The target is a bacterial thioesterase domain-containing protein.

Target sequence: MLVMTAEEIKDFMRESFPQARMPIEIEELRDGFLRIRLEVTNRYLRPGDTVSGPTLMTLADTAMYYLLLGMIGPVALALTTSLNINFLRAPKLGDIVAEAEMLKLGKRLAVGQVTMYSEDGNDPVAHATVTYSIPPV

Starting binder sequence: SEFDYDEFDRLMEEGRALEAEQLVIDHVPTLNLGEGASATMNAVYDPDTNTFTVRLVFNYYDEDGEPQREILVFTIPADDQIFLF

Predicted structure:
Amino acid sequence: MLVMTAEEIKDFMRESFPQARMPIEIEELRDGFLRIRLEVTNRYLRPGDTVSGPTLMTLADTAMYYLLLGMIGPVALALTTSLNINFLRAPKLGDIVAEAEMLKLGKRLAVGQVTMYSEDGNDPVAHATVTYSIPPV
Amino acid sequence: SEFDYDEFDRLMEEGRALEAEQLVIDHVPTLNLGEGASATMNAVYDPDTNTFTVRLVFNYYDEDGEPQREILVFTIPADDQIFLF
């Protein structure tokens, strides 16, 4: 059951993290699943540059956090306590799509995974597992 | 291309934790985190000291194709934290 819409998530992020600079579009949000797109434009990367490993790490964390917000509501104090990522193949030029899946949502702990793709690719460029600590109510 | 452990240790010993953290932040993009690489971050909060202890592990191949493994462990004030993500 979702408690925030994609628009509400974007509003919360704008208010809570005004310095965030990743151009993110939410393409799909449903219970336990989120797909976002990182728009790779001249504003974000130089022409001809591909997305770097560190950017993929940030994208994985962001995708899971958006999914967490959608499932449990606005929690500014949820903290990433673990992230593990494998870089599977070089990204192509263009946007990156990240698909997040919640594996376990407990009272104090959320664990999920994120699979990332170049926009035209069927094979993942990276895969991550992410753990959040959820503050007590 | 190699992390300056001596400078990191010096900054930490001098109480300049934010500058030491910046060395880590500046170092990560220099790692070849492409195909075959992996990275792990774990962060543990200590409420008694209001700090995070962060452990980063990077496995990658350098410019010469040689396997490399870097482990960085540091403790930073929670109020001044800057994470790689």

All structures and binding changes described here are computational predictions, and none has been checked by experiment.

## Mutant 1: threonine at 43

Q: What happens when the binder changes from A to T at position 43, in its first strand?

A: Predicted binding is essentially unchanged, and the starting design remains the incumbent, the best so far. Both residues form a backbone hydrogen bond with target T81. Threonine adds a hydrogen bond to the backbone of target T80, with no evident benefit.

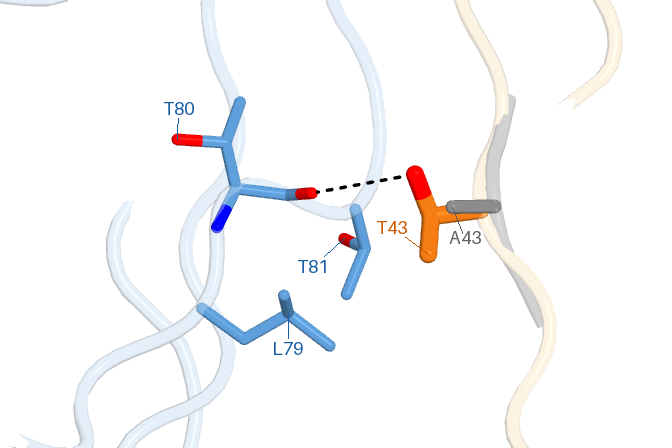
A to T at binder position 43, with the old side chain in gray, the new one in orange and target L79, T80 and T81 in blue. The close-ups each come from a single predicted structure, whose polar contacts are dashed; the text goes by what most predictions agree on, which may be fewer bonds.

## Mutant 2: isoleucine at 43

Q: What about A to I at position 43?

A: Affinity is expected to stay about level, so the incumbent stands. The backbone bond to target T81 survives, while binder A37 loses its packing against target F87. The site appears to tolerate a branched hydrophobic side chain without rewarding it.

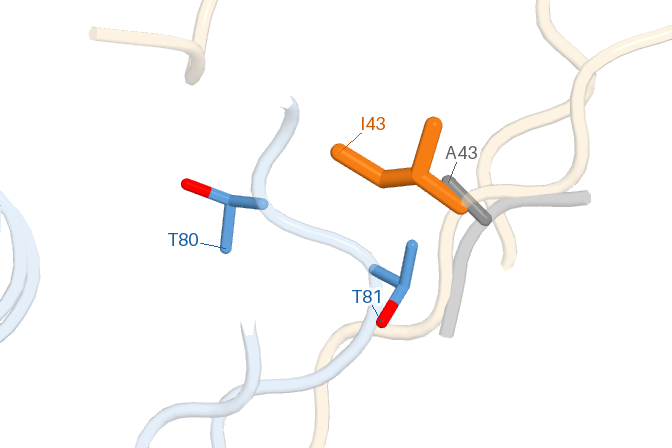
A to I at binder position 43, beside target T80 and T81.

## Mutant 3: arginine at 28

Q: How does V to R at position 28, in the binder's second helix, fare?

A: This mutant is predicted to bind far more weakly and is dropped. Binder V28 rests against target P54, whereas the arginine mutant cannot be placed reliably on the target. A long, charged side chain is probably a poor partner for that nonpolar proline ring.

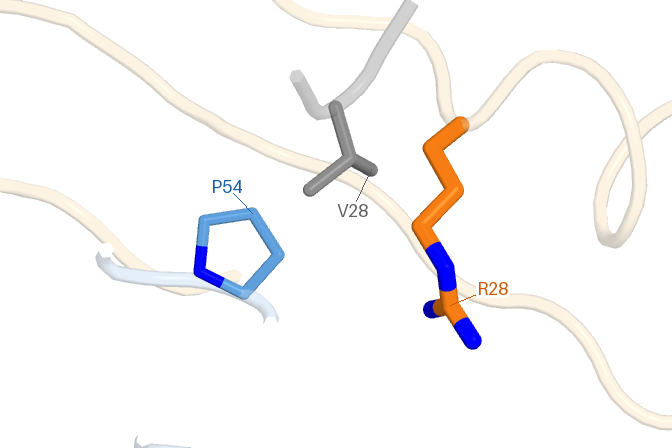
V to R at binder position 28 near target P54, with the mutant laid onto the earlier design's pose.

## Mutant 4: positions 35, 39, 41 and 42

Q: What comes of combining E to W at position 35, A to T at position 39, M to V at position 41 and N to Q at position 42?

A: Together they are expected to reduce affinity sharply, and none is kept. In the incumbent, loop residue E35 touches target R89, while the side chains of strand residues A39, M41 and N42 meet target M57, T80 and S82, respectively. The mutant has no trustworthy bound model, so contacts cannot explain the loss or single out a mutation.

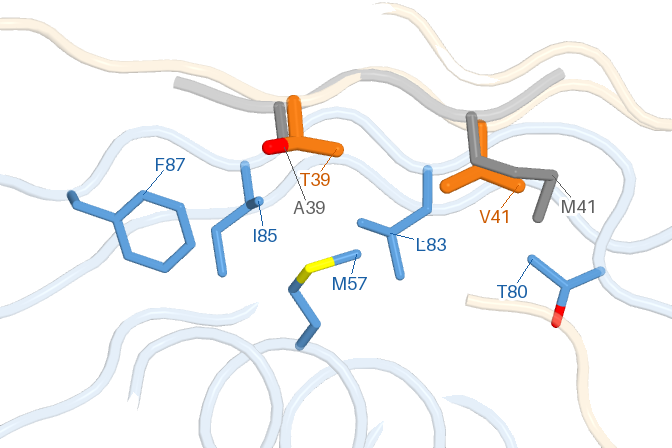
A to T at binder position 39 and M to V at position 41, with target M57, T80, L83, I85 and F87.

## Mutant 5: positions 33, 39, 41 and 85

Q: How about L to N at position 33, A to V at position 39, M to L at position 41 and F to M at position 85?

A: The set is expected neither to help nor to hurt, and the incumbent stays. The binder shifts, and its loop residue 33 leaves target P54 and F87 to graze A90. Binder V39 reaches target I85 and F87 as well as M57, while binder L41 loses target T80. The binder's last residue, 85, trades target M57 for M13, F17 and Y65. Gains and losses may cancel.

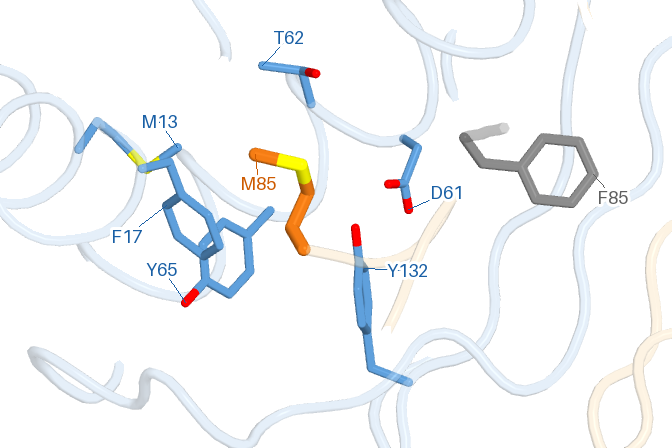
F to M at binder position 85, with target M13, F17, D61, T62, Y65 and Y132 and the old binder laid onto the new pose.

## Mutant 6: positions 28, 42, 43 and 52

Q: What follows from V to L at position 28, N to E at position 42, A to T at position 43 and F to L at position 52?

A: This mutant is predicted to bind more tightly and becomes the incumbent, carrying all four mutations forward. Binder L28 still meets target P54, and L52, in the binder's second strand, still meets target L79. Binder residue 42 gives up its hydrogen bond to target S82, while T43 gains one to the backbone of target T80. The leucines may fit their nonpolar partners better, but only the threonine has been tried alone, and it was neutral.

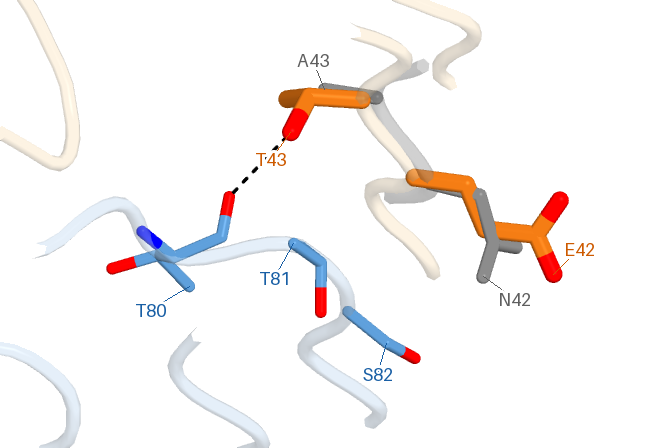
A to T at binder position 43 and N to E at position 42, with target T80, T81 and S82.

## Mutant 7: isoleucine at 35

Q: What does E to I at position 35, in the loop before the first strand, do?

A: It is predicted to diminish binding and is not kept. The incumbent's E35 lies against target L88, but isoleucine finds no lasting partner. The binder shifts, gaining packing around target F87 but losing the backbone bond from its G36 to that residue and the contact from its L33 to target P54.

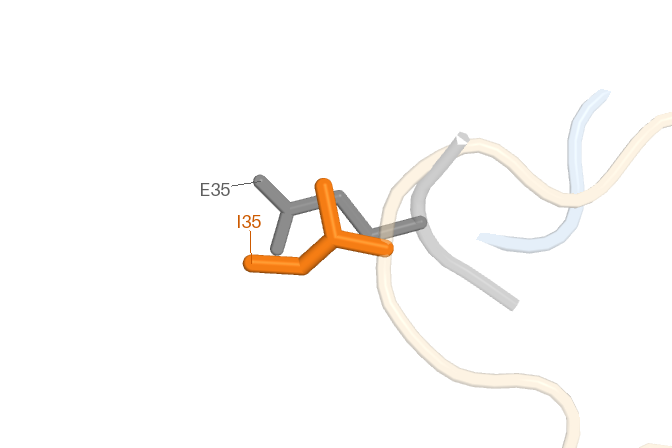
E to I at binder position 35, with the old binder laid onto the new pose and no target residue close enough to draw.

## Mutant 8: isoleucine at 36

Q: And G to I at position 36, where the first strand begins?

A: The mutation is expected to hurt, so glycine stays. Isoleucine leans on target F87 in place of glycine's backbone hydrogen bond. As the binder moves, its L33 leaves target P54 and its T40 stops hydrogen bonding to target N84. Glycine's small size or backbone freedom may suit this junction.

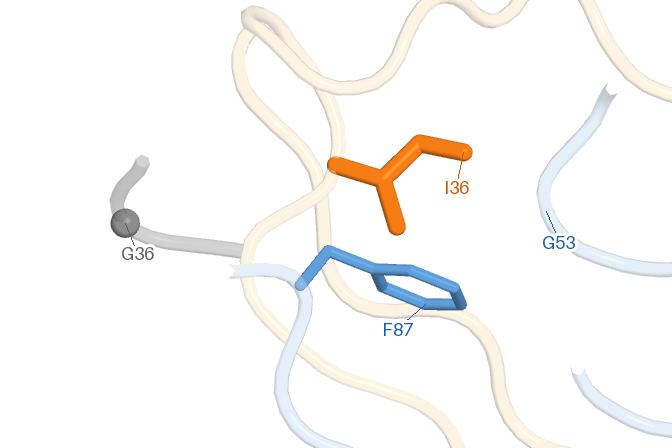
G to I at binder position 36, with target G53 and F87 and the old binder laid onto the new pose.

## Mutant 9: glutamine at 39

Q: What is the effect of A to Q at position 39, midway along that strand?

A: Glutamine is expected to reduce affinity greatly and is discarded. It keeps the backbone bond to target I85 but exchanges alanine's contact with target M57 for G53, I85 and F87. Binder L28 and L33 both lose target P54. A long polar side chain in this largely nonpolar spot plausibly disturbs the packing around it.

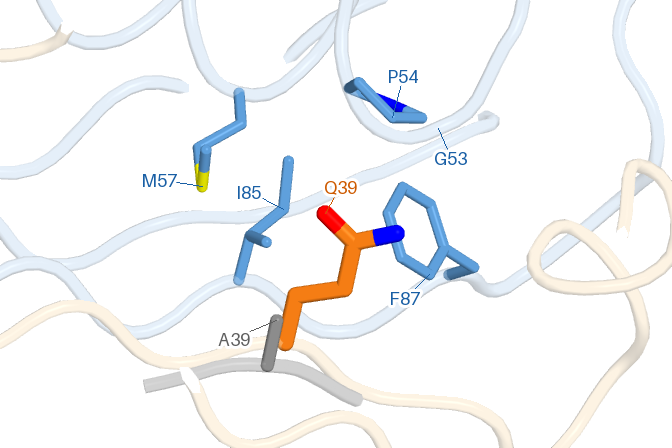
A to Q at binder position 39, among target G53, P54, M57, I85 and F87.

## Mutant 10: positions 38, 41, 42 and 71

Q: What results from S to T at position 38, M to R at position 41, E to N at position 42 and I to T at position 71?

A: Little change in binding is predicted, and the incumbent holds. Binder R41 forms a salt bridge with target D61, and N42 regains its hydrogen bond to target S82. Possibly offsetting this, binder T40 and T43 lose hydrogen bonds to target N84 and T80. Binder residue 38 still touches target N86, and residue 71, in the third strand, has no stable target contact either way.

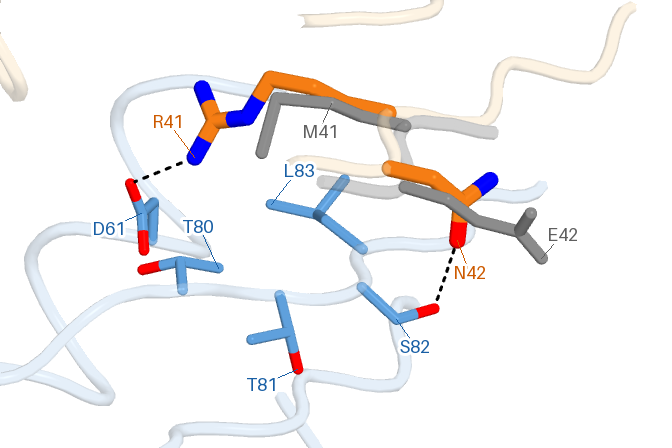
M to R at binder position 41 and E to N at position 42, with target D61, T80, T81, S82 and L83.

## Mutant 11: arginine at 35

Q: How does the loop take E to R at position 35?

A: Expected affinity hardly moves, and the mutation is not adopted. Arginine loses glutamate's contact with target L88, and the binder shifts, breaking the bond from its G36 to target F87. Binder I25 gains target P54 as L33 lets go. Isoleucine caused similar losses, so the contacts do not clearly explain the different outcomes.

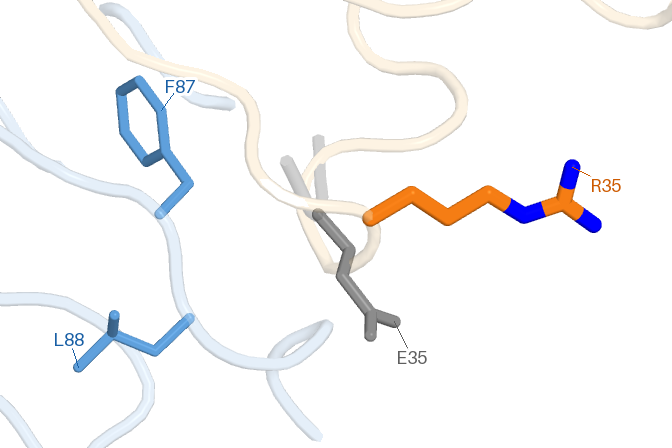
E to R at binder position 35, near target F87 and L88.

## Mutant 12: lysine at 33

Q: What about L to K at position 33, in the same loop?

A: The mutant is predicted to bind about as tightly as the incumbent, which stays. Leucine contacts target P54 and F87, whereas lysine only brushes target A90. Neighbors may compensate in the shifted pose: binder L31 settles against target F87, and binder N32 hydrogen bonds to target T50 and the backbone of V51.

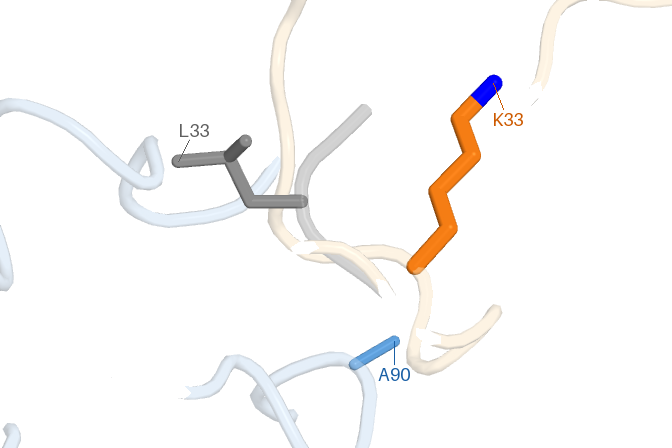
L to K at binder position 33, with target A90 and the old binder laid onto the new pose.

## Mutant 13: glutamate at 43

Q: What happens with T to E at position 43?

A: Glutamate is predicted to diminish binding, so threonine remains. The backbone bond to target T81 persists, but the bond to target T80 goes. Alanine and isoleucine lacked that bond at no apparent cost, so glutamate's charge or length is the likelier cause.

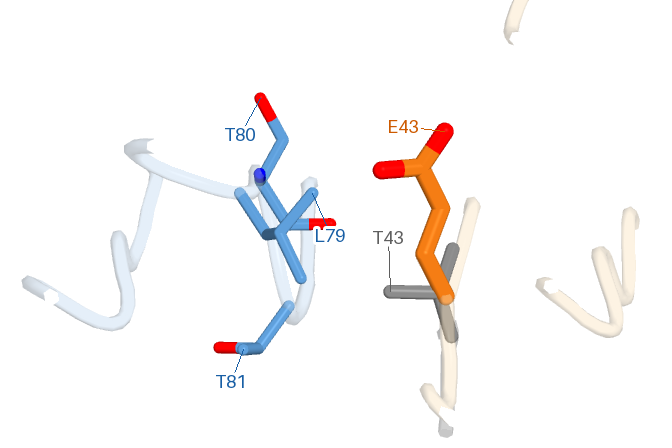
T to E at binder position 43, beside target L79, T80 and T81.

## Mutant 14: asparagine at 29

Q: How does P to N at position 29, in the second helix, turn out?

A: It is expected to enhance affinity greatly, and this mutant becomes the incumbent. Proline only skims target P54, and asparagine lightly touches target S52 and P54. Binder L33 gains target G53, while binder T40 loses its hydrogen bond to target N84. These small changes do not explain so large an effect. Perhaps removing proline, which is rigid and lacks a backbone NH, lets the helix settle better.

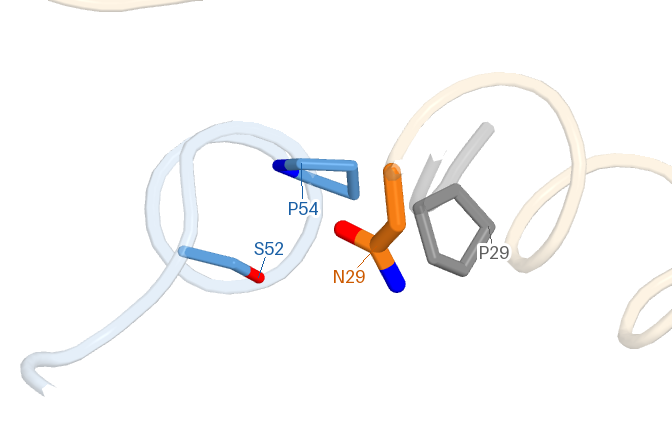
P to N at binder position 29, near target S52 and P54.

## Mutant 15: glutamine at 41

Q: What does M to Q at position 41, in the first strand, bring?

A: No appreciable change in affinity is predicted, and methionine stays. Glutamine keeps the backbone bond to target L83 but loses the packing against target T80 and L83. Elsewhere, binder T43 swaps its bond to target T80 for contact with L79, and binder F83 reaches target F17. Backbone pairing may matter more than the side chain at position 41.

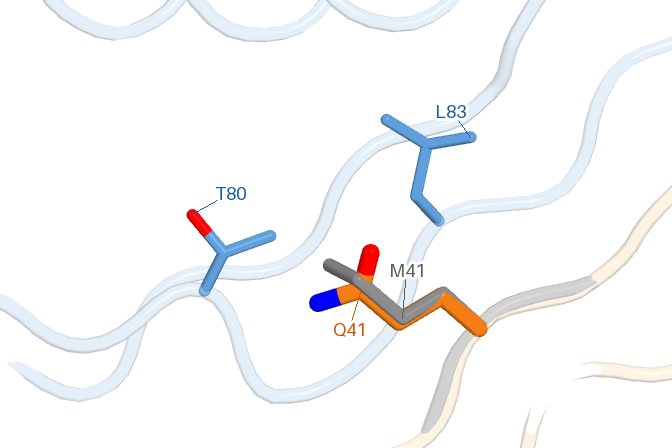
M to Q at binder position 41, with target T80 and L83.

## Mutant 16: positions 25, 37, 40 and 52

Q: What comes of I to W at position 25, A to F at position 37, T to Y at position 40 and L to M at position 52?

A: The combination is expected to hurt badly, and the incumbent stands. W25, in the binder's second helix, presses on target P54 and M57, where isoleucine only grazed P54. Binder Y40 adds target S82, and binder F37 and M52 retain their predecessors' partners. However, binder L33 loses target G53, P54 and F87. The added bulk may displace that loop, though no single mutation can be blamed.

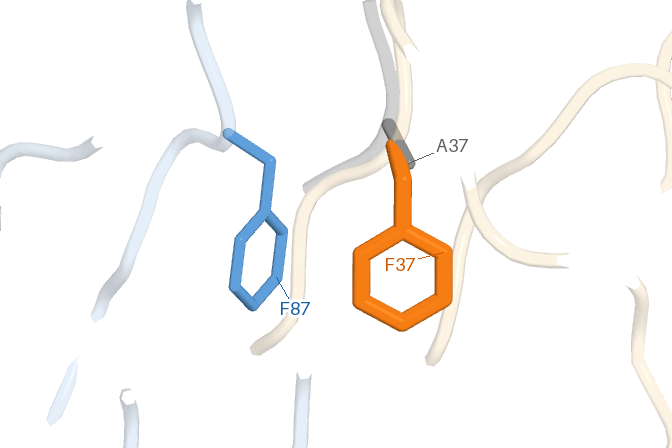
A to F at binder position 37, beside target F87.

## What this target wants

The best design overall is mutant 14, predicted to bind far more tightly than the start. It carries V to L at position 28, P to N at position 29, N to E at position 42, A to T at position 43 and F to L at position 52.

Final binder sequence: SEFDYDEFDRLMEEGRALEAEQLVIDHLNTLNLGEGASATMETVYDPDTNTLTVRLVFNYYDEDGEPQREILVFTIPADDQIFLF

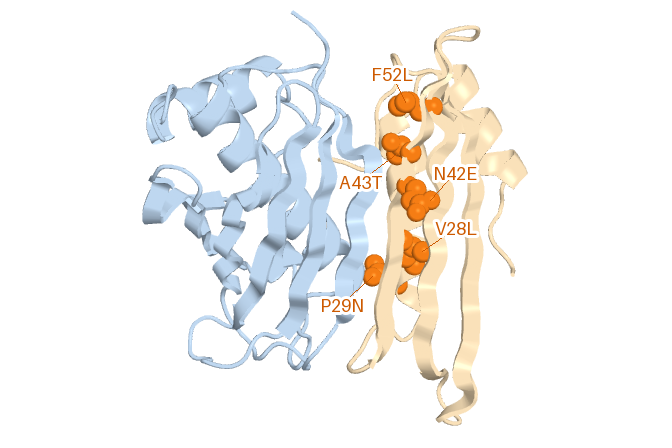
The final complex, with the target in pale blue, the binder in pale orange and side chains that differ from the start as orange spheres.

The predictions favor a binder that pairs its first strand with a target strand, joining the backbones of binder residues 36, 37, 39, 41 and 43 to target F87, I85, L83 and T81. Nonpolar contacts flank this pairing: binder L28 and L33 on target P54, binder A39 and F58 on target M57, and binder L52 on target L79.

On the binder, they favor an aliphatic residue such as leucine at 28, asparagine over proline at 29, glycine at 36 and a small nonpolar residue at 39. Position 43 accepts alanine, threonine or isoleucine, and position 35 accepts glutamate or arginine. Positions 33 and 41 tolerate polar replacements in models where other contacts form.

The predictions argue against arginine at 28 and glutamine at 39 most strongly, and also against isoleucine at 35 or 36 and glutamate at 43. Both combinations that introduce large aromatic residues fare poorly too, and extra contacts alone are no sign of tighter predicted binding.